The starting design is an antibody Fv set against a DUF3297 family protein from Oxalobacteraceae.

Target: MNDTTHRPLFPDRLSIDPRSPYYNAAIFEHDVGIKLNDKERSDVEEYCISEGWVRVPAGKALDRKGNPLLMKVKGKVEPYYR

Starting design: VH: QVQLVQSGAEVKKPGSSVKVSCKASGGTLRNHLVSWVRQAPGQGLEWMGGIIPVFGMINYAQKFQGRVTITADESTSTAYMELSSLRSEDTAVYYCARFKVSVLDRVLDLSPRNLIWGQGTTVTVSS VL: QSALTQPASVSASPGQSITISCTGTSSDIGYYDFVSWYQQHPGKAPKLLIFDVSKRPSGVSHRFSGSKSGNTASLTISGLQAEDEADYYCSSLTEDFTVVFGTGTKVTVL

In silico complex, binder last:
Amino acid sequence: MNDTTHRPLFPDRLSIDPRSPYYNAAIFEHDVGIKLNDKERSDVEEYCISEGWVRVPAGKALDRKGNPLLMKVKGKVEPYYR
Amino acid sequence: QVQLVQSGAEVKKPGSSVKVSCKASGGTLRNHLVSWVRQAPGQGLEWMGGIIPVFGMINYAQKFQGRVTITADESTSTAYMELSSLRSEDTAVYYCARFKVSVLDRVLDLSPRNLIWGQGTTVTVSS
Amino acid sequence: QSALTQPASVSASPGQSITISCTGTSSDIGYYDFVSWYQQHPGKAPKLLIFDVSKRPSGVSHRFSGSKSGNTASLTISGLQAEDEADYYCSSLTEDFTVVFGTGTKVTVL
């Protein structure tokens, strides 16, 4: 039974990659926002609150296999539901 | 200690090309961001582009897109910058600089603490 | 990409403190916390003073400090000495994973 006011608590670390041990499908049933240093970011692929970082695409950079490269950006992380 | 040693001064005619080398003596460039920066006489520093050789990742400043080619030879620990269609405005000192990039699972962690500069290469473009 | 804006020159007497501003946009200096400061004496290659906004590499005097608020980074030189007379440049990583430099500031020790 889904409660319209019940949304899972945000974990310390969360990834959008289904292959990651930090993926959480229940959270992604909701509209998730991320702030880094009090500024909204729409490009976050993974965060860690306690370590204070997000992972975002490194511009349009790709590895040798054509996969997007990510960059770790440090700061205060605040996930929220929109 | 690692040093970046650049090729010697060049005098070029307009319309020609120049290729400047930057060798990491006592180290590697593979896991580093290598940048090329120029400085015209009496002017400021201007970023031209950079490469992370381990990924073959290359980015150029928009101003130089189409005229600059940046490459690296990992076996010799040498980066190259080639600038084509030279004009008198390209007269400058050309620097390379590098700093370490740590990588885990396609995630870059930039480590600029140990950034070093090459000594500079003077390129003069005149008729 | 437009250069980051710095004052053209700053001067002060020995022992005083100065602050050099470096202003850009949310898509360059405001996007990451990858701001560096460089010192350049005449005829020499630049030297790294500050990285990651406020951190000093080994061997750089504690008289140099950095900060950032919004789209403006600042370099402060306290206890100004004759050897601090040089050109100073900021730089930042941009949203597009490129680098932009500031316009440069000549510091004169009176």

Every structure and outcome here is a model's prediction, and no binding has been measured. Binder residues carry the prefix H: (heavy chain) or L: (light chain) and are numbered sequentially along each chain; target residues have no prefix.

CDR-H3 lies along the target strand from Leu70 to Lys72, pairing backbone with backbone. CDR-H2 covers Ala61, Asp63 and Leu69 and hydrogen-bonds to Arg64, which also forms a salt bridge with framework H:Glu74. CDR-L1 reaches Lys39, Arg41 and Asp43, while hydrophobic side chains from both chains surround Met71.

Step 1 combines H:Phe55→Pro, H:Arg106→Ile and L:Tyr32→Asp. H:Phe55 rests on Asp63 and Leu69, H:Arg106 contacts Asp63, Asn67, Pro68 and Leu70, and L:Tyr32 covers Val56, Met71 and Val73. The variant is predicted to bind far less avidly than the starting design. The model cannot place it reliably. Losing two aromatic rings and bringing a charge to a hydrophobic patch are plausible causes.

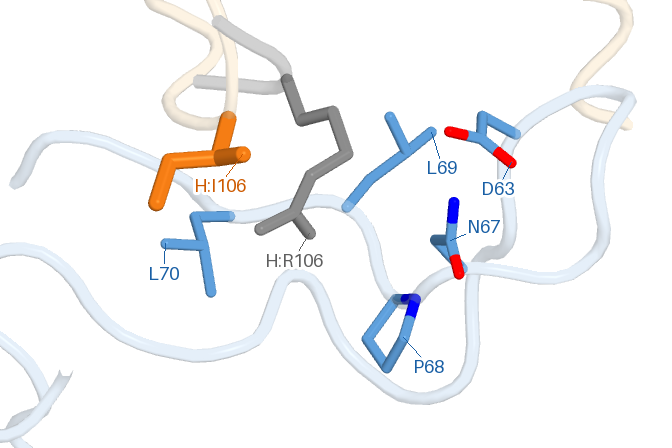
H:Arg106→Ile overlaid on the earlier pose near Asp63 and Asn67 to Leu70, with the old side chain gray, the new one orange and target residues blue. Dashes in these pictures mark polar contacts in a single prediction; the description keeps to bonds found in a majority of the models.

Step 2 is L:Tyr31→Met. The tyrosine lies against Arg41 and hydrogen-bonds to it and to Asp43. The substitution is predicted to impair binding. Methionine only grazes Leu36, Asn37, Arg41 and Val73; even the backbone hydrogen bond to Arg41 goes, as does the salt bridge from H:Asp109 to Lys72. A long, nonpolar side chain may seat the loop poorly on this charged surface.

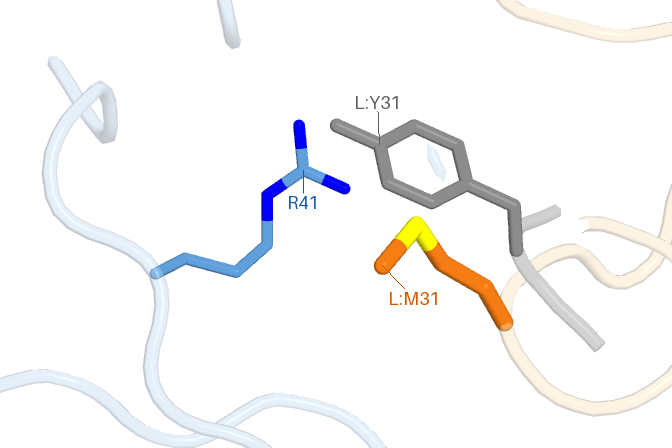
L:Tyr31→Met beside Arg41, with the old binder overlaid on the new pose.

Step 3 makes H:Phe55→Trp, H:Leu108→Lys and L:Glu95→Leu. H:Phe55 sits on Asp63 and Leu69, H:Leu108 pairs with the backbone of Leu70 and Lys72, and L:Glu95 brushes Gly59. With these substitutions, the binder is expected to bind much less tightly. No dependable pose emerges. Lysine at H:108 would bring a charge among hydrophobic residues, though the other two changes may share responsibility.

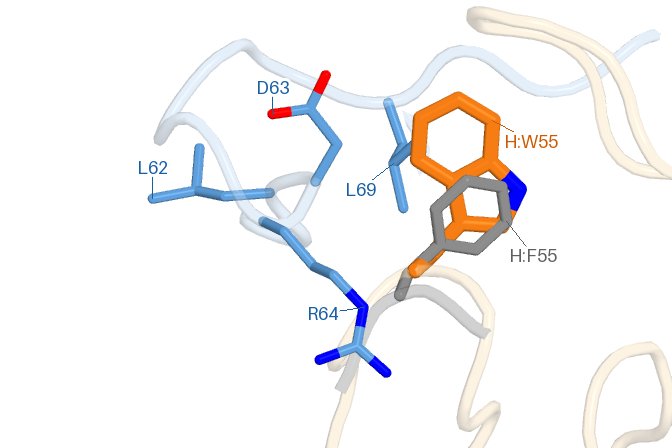
H:Phe55→Trp overlaid on the earlier pose, near Leu62, Asp63, Arg64 and Leu69.

Step 4 is H:Arg106→Tyr. The arginine lies against Asp63 and Asn67 and hydrogen-bonds to the backbones of Pro68 and Leu70. Should this substitution be made, recognition of the target is predicted to continue about unaltered, so it is not kept. Tyrosine only skims Leu69 and Leu70, and H:Phe55 leaves Asp63. The arginine's many contacts apparently contribute less than they suggest.

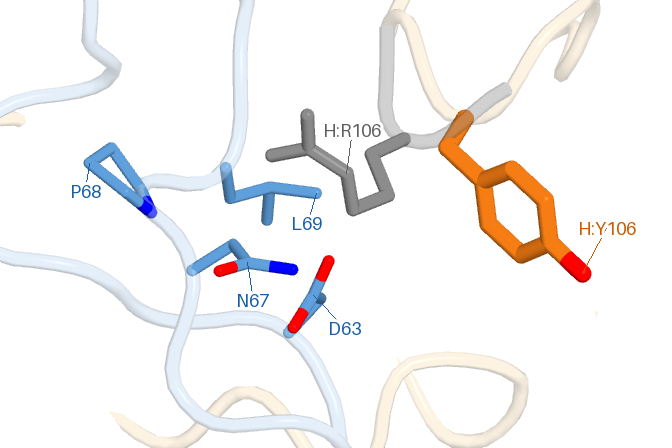
H:Arg106→Tyr near Asp63, Asn67, Pro68 and Leu69.

Step 5 is H:Leu108→Ile, at the residue whose backbone bonds to Leu70 and Lys72. This binder is predicted to outbind the starting design and becomes the running best. Isoleucine keeps both hydrogen bonds and adds contact with Leu69, although H:Phe55 slips off Asp63. Beta-branched side chains favor an extended backbone, which may steady the strand pairing.

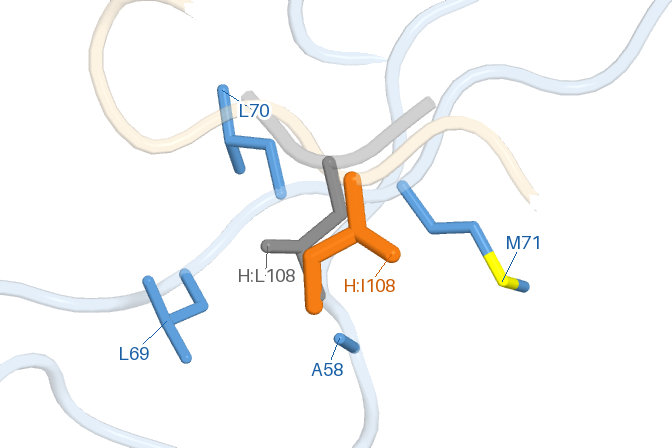
H:Leu108→Ile among Ala58, Leu69, Leu70 and Met71.

Step 6 brings H:Val107→Ser, L:Tyr31→Arg and L:Leu93→Arg. H:Val107 leans on Arg55 and Leu70, L:Tyr31 bonds to Arg41 and Asp43, and L:Leu93 touches Met71. The variant is predicted to bind far less avidly than the running best. The pose shifts: H:Ser107 and H:Asp105 engage Arg55, but the bonds to Arg64 are lost. L:Arg31 sits close to Arg41 and L:Arg93 hardly reaches Met71, suggesting both charge repulsion and weaker hydrophobic packing.

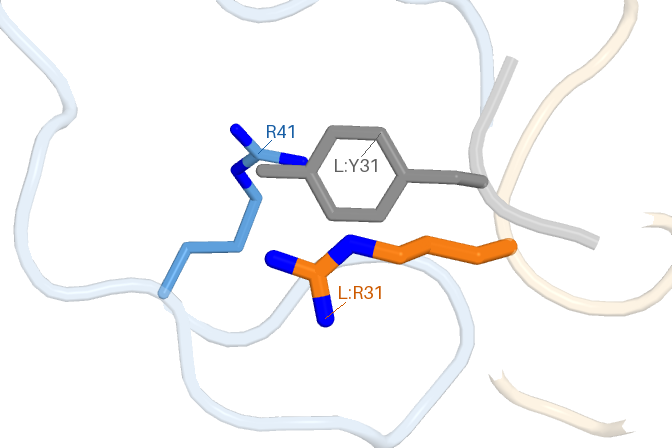
L:Tyr31→Arg beside Arg41, with the old binder overlaid on the new pose.

Step 7 combines H:Phe55→Trp, H:Gly56→Lys and H:Ile108→Asp. H:Phe55 and H:Ile108 both touch Leu69, the latter also pairing with the target strand, while H:Gly56 grazes Arg64. Together the substitutions severely impair modelled binding. No convincing placement is found. As in step 3, a charge at H:108 accompanies tryptophan at H:55, so their effects cannot be separated; lysine near Arg64 may add repulsion.

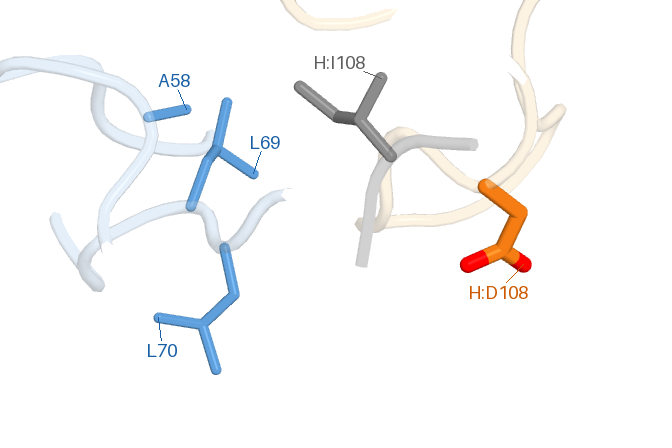
H:Ile108→Asp overlaid on the earlier pose, near Ala58, Leu69 and Leu70.

Step 8 makes H:Met57→Tyr, H:Asp109→Glu and L:Asp96→Ser. H:Met57 lies on Ala61 and Leu69, H:Asp109 forms a salt bridge with Lys72, and L:Asp96 brushes Gly59. With these, the binder is expected to bind about as tightly as the running best, which stands. The longer glutamate reaches both Lys72 and Lys74, while H:Tyr57 holds only Ala61 and H:Ile108 trades Leu69 for Met71. Gains and losses may cancel.

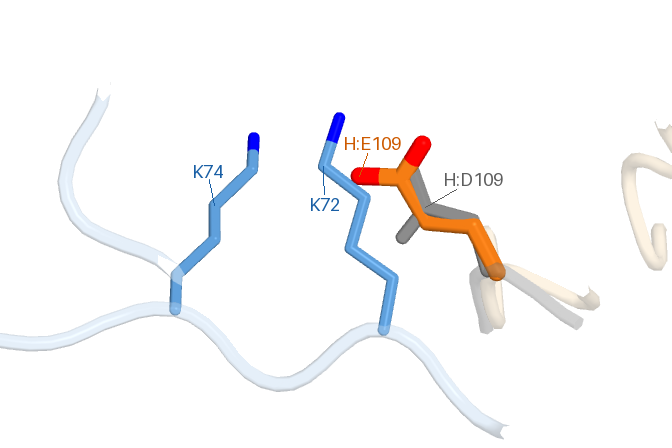
H:Asp109→Glu with Lys72 and Lys74.

Step 9 joins H:Val54→Ile, H:Leu104→Glu and H:Asp109→Glu. H:Val54 bonds to Arg64 through its backbone, H:Leu104 has no lasting target contact, and H:Asp109 pairs with Lys72. Should these be made, recognition is predicted to improve, and all three enter the running best. H:Ile54 keeps its bond, H:Glu104 just reaches Arg55, and H:Glu109 again bridges both lysines. H:Phe55 regains Asp63, and H:Ile108 moves from Leu69 to Met71. Acidic side chains plausibly suit this basic surface, but no substitution earns the credit alone.

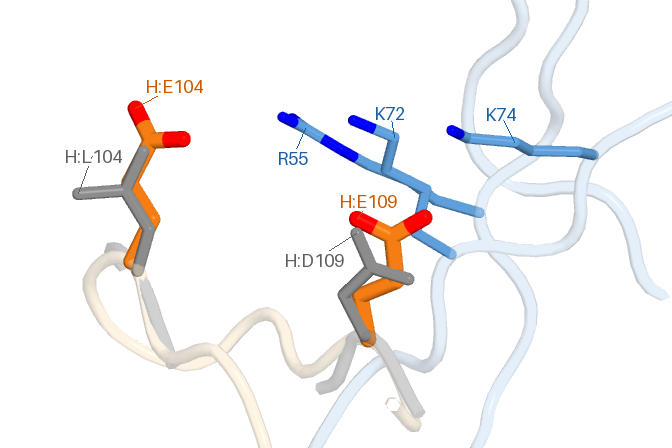
H:Asp109→Glu and H:Leu104→Glu with Arg55, Lys72 and Lys74.

Step 10 brings H:Met57→Trp, H:Arg106→Ile and L:Tyr32→Gln. H:Met57 covers Ala61 and Leu69, H:Arg106 bonds to Pro68 and Leu70, and L:Tyr32 rests on Met71 and Val73. This binder is predicted to underperform the running best. Tryptophan retains the methionine's contacts, but isoleucine drops the Pro68 bond and L:Tyr31 loses its bonds to Arg41 and Asp43. L:Gln32 and L:Leu93 both leave Met71, and that thinner packing may be the main cost.

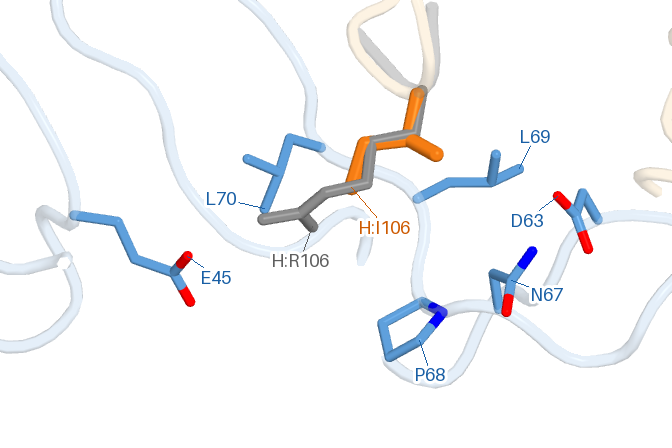
H:Arg106→Ile near Glu45, Asp63 and Asn67 to Leu70.

Step 11 combines H:Met57→Lys, H:Phe99→Leu and H:Glu104→Leu. H:Met57 touches Ala61 and Leu69, H:Phe99 makes no regular target contact, and H:Glu104 skims Arg55. The variant is predicted to bind less avidly than the running best. Lysine merely brushes Leu62, and neither leucine engages the target. Giving up a hydrophobic contact while adding net positive charge probably suits this site poorly.

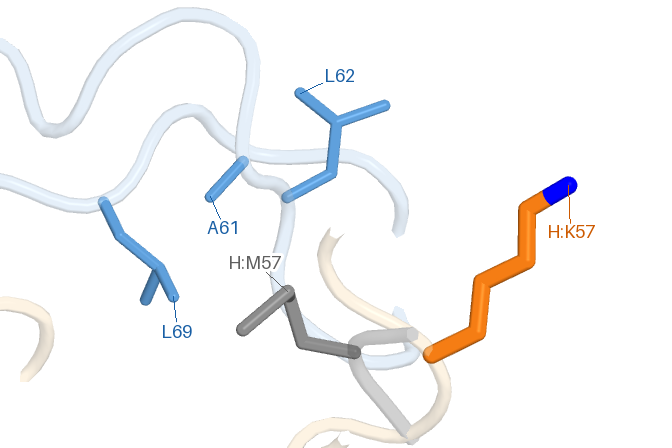
H:Met57→Lys near Ala61, Leu62 and Leu69.

Step 12 makes H:Pro53→Gln, H:Ile108→Met and H:Leu110→Phe. The backbone of H:Pro53 bonds to Arg64, H:Ile108 pairs with the target strand, and both it and H:Leu110 touch Met71. The set is expected to impair binding. Those contacts survive and H:Met108 adds Leu69, but H:Glu74 loses Arg64, H:Met57 loses Leu69 and L:Leu93 loses Met71. The new side chains may unsettle their neighbors, a cost that a new salt bridge from H:Arg106 to Glu45 seemingly cannot offset.

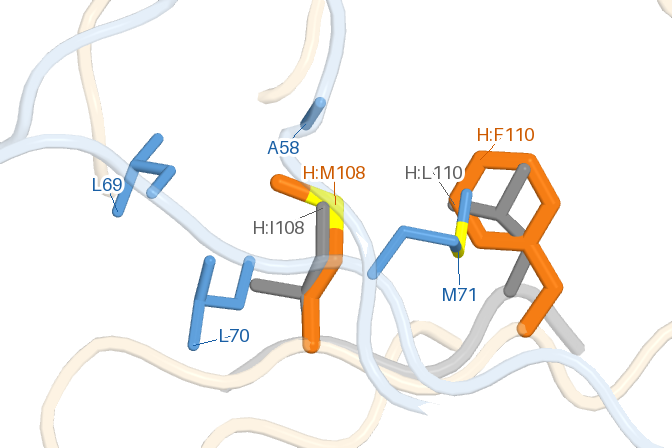
H:Ile108→Met and H:Leu110→Phe near Ala58, Leu69, Leu70 and Met71.

Step 13 joins H:Met57→Phe, H:Arg106→Asp and L:Tyr31→Asp. H:Met57 lies on Ala61 and Leu69, H:Arg106 holds Pro68 and Leu70, and L:Tyr31 contacts Arg41 and Asp43. With these, the binder is expected to bind less tightly. Salt bridges appear from L:Asp31 to Lys39, H:Glu104 to Lys72 and H:Asp105 to Arg55. However, H:Asp106 scarcely touches Leu70, H:Phe57 misses Leu69, H:Ile108 leaves Met71 and H:Glu74 releases Arg64. Extra charge pairs apparently do not make up for these losses.

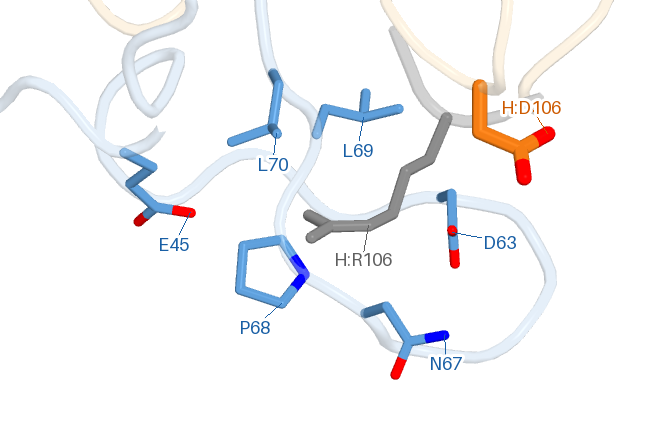
H:Arg106→Asp near Glu45, Asp63 and Asn67 to Leu70.

Step 14 brings H:Ile54→Phe, H:Phe55→Leu and L:Glu95→Ser. H:Ile54 bonds to Arg64, H:Phe55 spans Asp63 and Leu69, and L:Glu95 grazes Gly59. Should these be made, recognition is predicted to deteriorate. H:Leu55 reaches only Leu69. H:Phe54 keeps its backbone bond, but H:Pro53 and H:Glu74 let go of Arg64, which now lies near the like-charged H:Arg30. Reshaping the tip of CDR-H2 seems to loosen its hold.

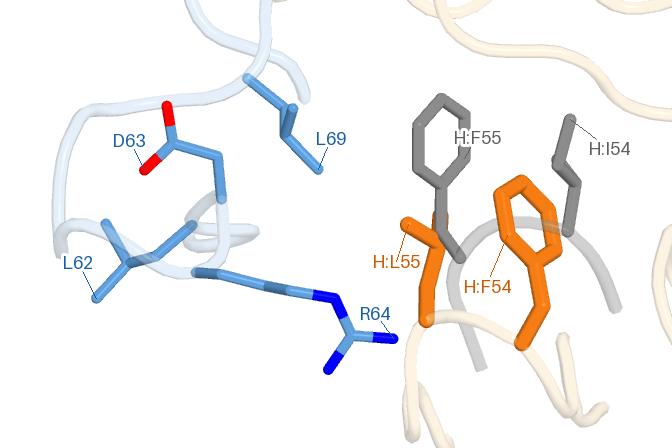
H:Phe55→Leu and H:Ile54→Phe near Leu62, Asp63, Arg64 and Leu69.

Step 15 combines H:Ile58→Ala, L:Tyr31→Ala and L:Asp96→Ser. H:Ile58 has no persistent target contact, L:Tyr31 lies against Arg41 and bonds to it and Asp43, and L:Asp96 brushes Gly59. This binder is predicted to outbind the running best and replaces it. L:Ala31 keeps only the backbone bond to Arg41, the other two positions stay peripheral, and H:Met57 loses Leu69. The contacts do not explain the gain. They do suggest that the tyrosine's side chain is dispensable, with alanine preserving a backbone bond that methionine lost.

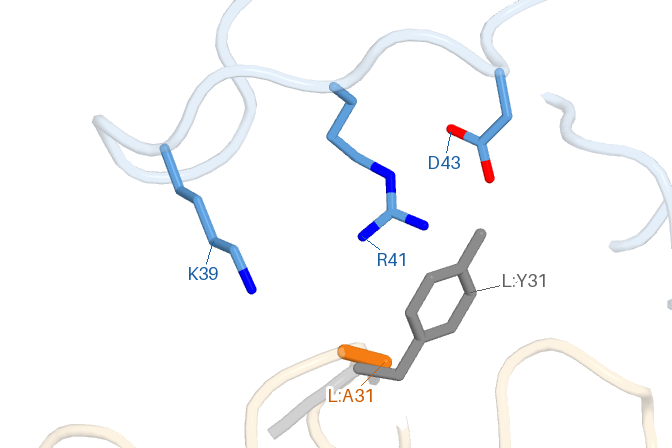
L:Tyr31→Ala near Lys39, Arg41 and Asp43.

Step 16 makes H:Arg106→Asn, H:Ile108→Leu and L:Tyr32→Asp. H:Arg106 bonds to Pro68 and Leu70, H:Ile108 pairs with the strand and touches Met71, and L:Tyr32 covers Arg41, Met71 and Val73. The variant is expected to bind far less avidly than the running best. The hydrogen bonds at H:106 and H:108 persist, but H:Leu108 swaps Met71 for Leu69 and L:Asp32 only skims Val73. Losing the ring is a likely cause, compounded by the reversal of step 5.

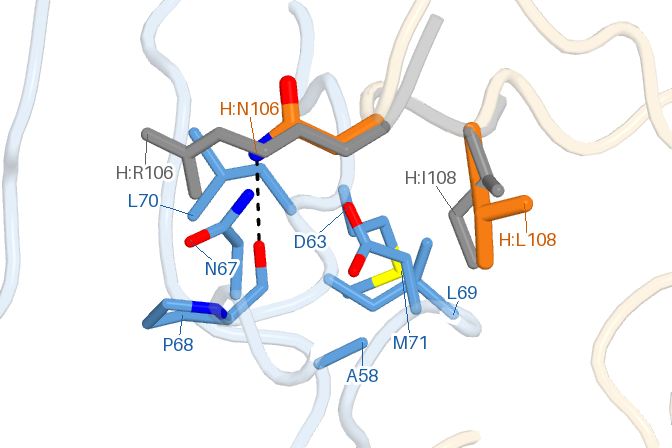
H:Arg106→Asn and H:Ile108→Leu near Ala58, Asp63 and Asn67 to Met71.

Step 17 joins H:Val107→Ile, L:Gly30→Ser and L:Ser96→Thr. H:Val107 rests on Arg55 and Leu70, the backbone of L:Gly30 bonds to Lys39, and L:Ser96 grazes Gly59. These modest changes are predicted to impair binding severely. Isoleucine keeps the valine's contacts, but L:Ser30 loses the Lys39 bond and only brushes Asn37. H:Phe55, H:Ile108 and H:Glu109 each lose packing, and L:Lys55 nears Lys74. Glycine may allow a loop shape that serine cannot adopt, or the larger H:107 may nudge the strand pairing.

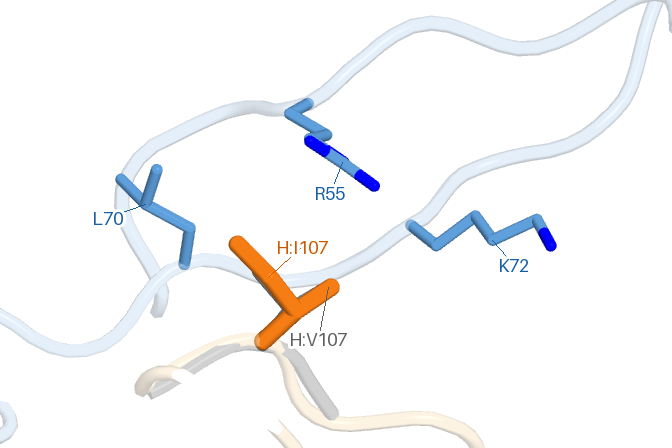
H:Val107→Ile near Arg55, Leu70 and Lys72.

The best design overall comes from step 15. It carries H:Val54→Ile, H:Ile58→Ala, H:Leu104→Glu, H:Leu108→Ile, H:Asp109→Glu, L:Tyr31→Ala and L:Asp96→Ser. Its interface is modelled with confidence, and it is predicted to bind far better than the starting design.

Final design: VH: QVQLVQSGAEVKKPGSSVKVSCKASGGTLRNHLVSWVRQAPGQGLEWMGGIIPIFGMANYAQKFQGRVTITADESTSTAYMELSSLRSEDTAVYYCARFKVSVEDRVIELSPRNLIWGQGTTVTVSS VL: QSALTQPASVSASPGQSITISCTGTSSDIGAYDFVSWYQQHPGKAPKLLIFDVSKRPSGVSHRFSGSKSGNTASLTISGLQAEDEADYYCSSLTESFTVVFGTGTKVTVL

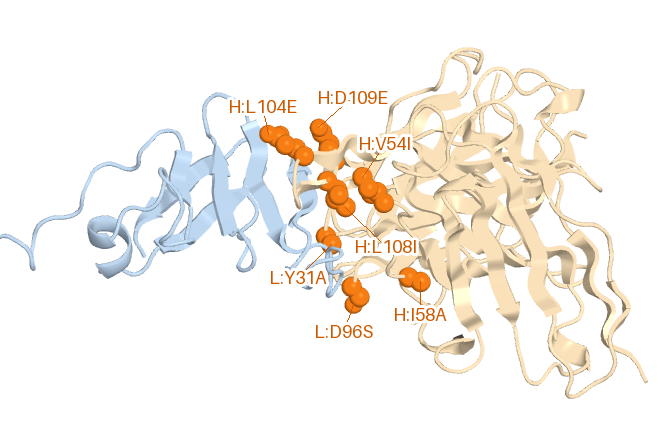
The final complex, with the target pale blue, the binder pale orange and side chains that differ from the start as orange spheres.

Against this target, the predictions favor a CDR-H3 that pairs with the backbone of Leu70 and Lys72, with isoleucine at H:108, the only gain traced to a single substitution. They favor hydrophobic cover for Met71 from H:Ile108, H:Leu110, L:Tyr32, L:Phe34, L:Leu93 and L:Phe97, with H:Val107 on Leu70 and H:Phe55 on Leu69. Around that core, the favored design offers acidic partners, H:Glu109 for Lys72 and Lys74 and H:Glu74 for Arg64. It also keeps backbone bonds from CDR-H2 to Arg64 and from L:Gly30 and a small L:31 to Lys39 and Arg41. H:106 accepts tyrosine as well as arginine.

The predictions disfavor methionine at L:31. Variants that put a charge at H:108, L:32 or L:93, add positive charge near Arg41 or Arg64, or replace H:Phe55, H:Val107 or L:Gly30 also fare worse, although those substitutions only ever appear alongside others.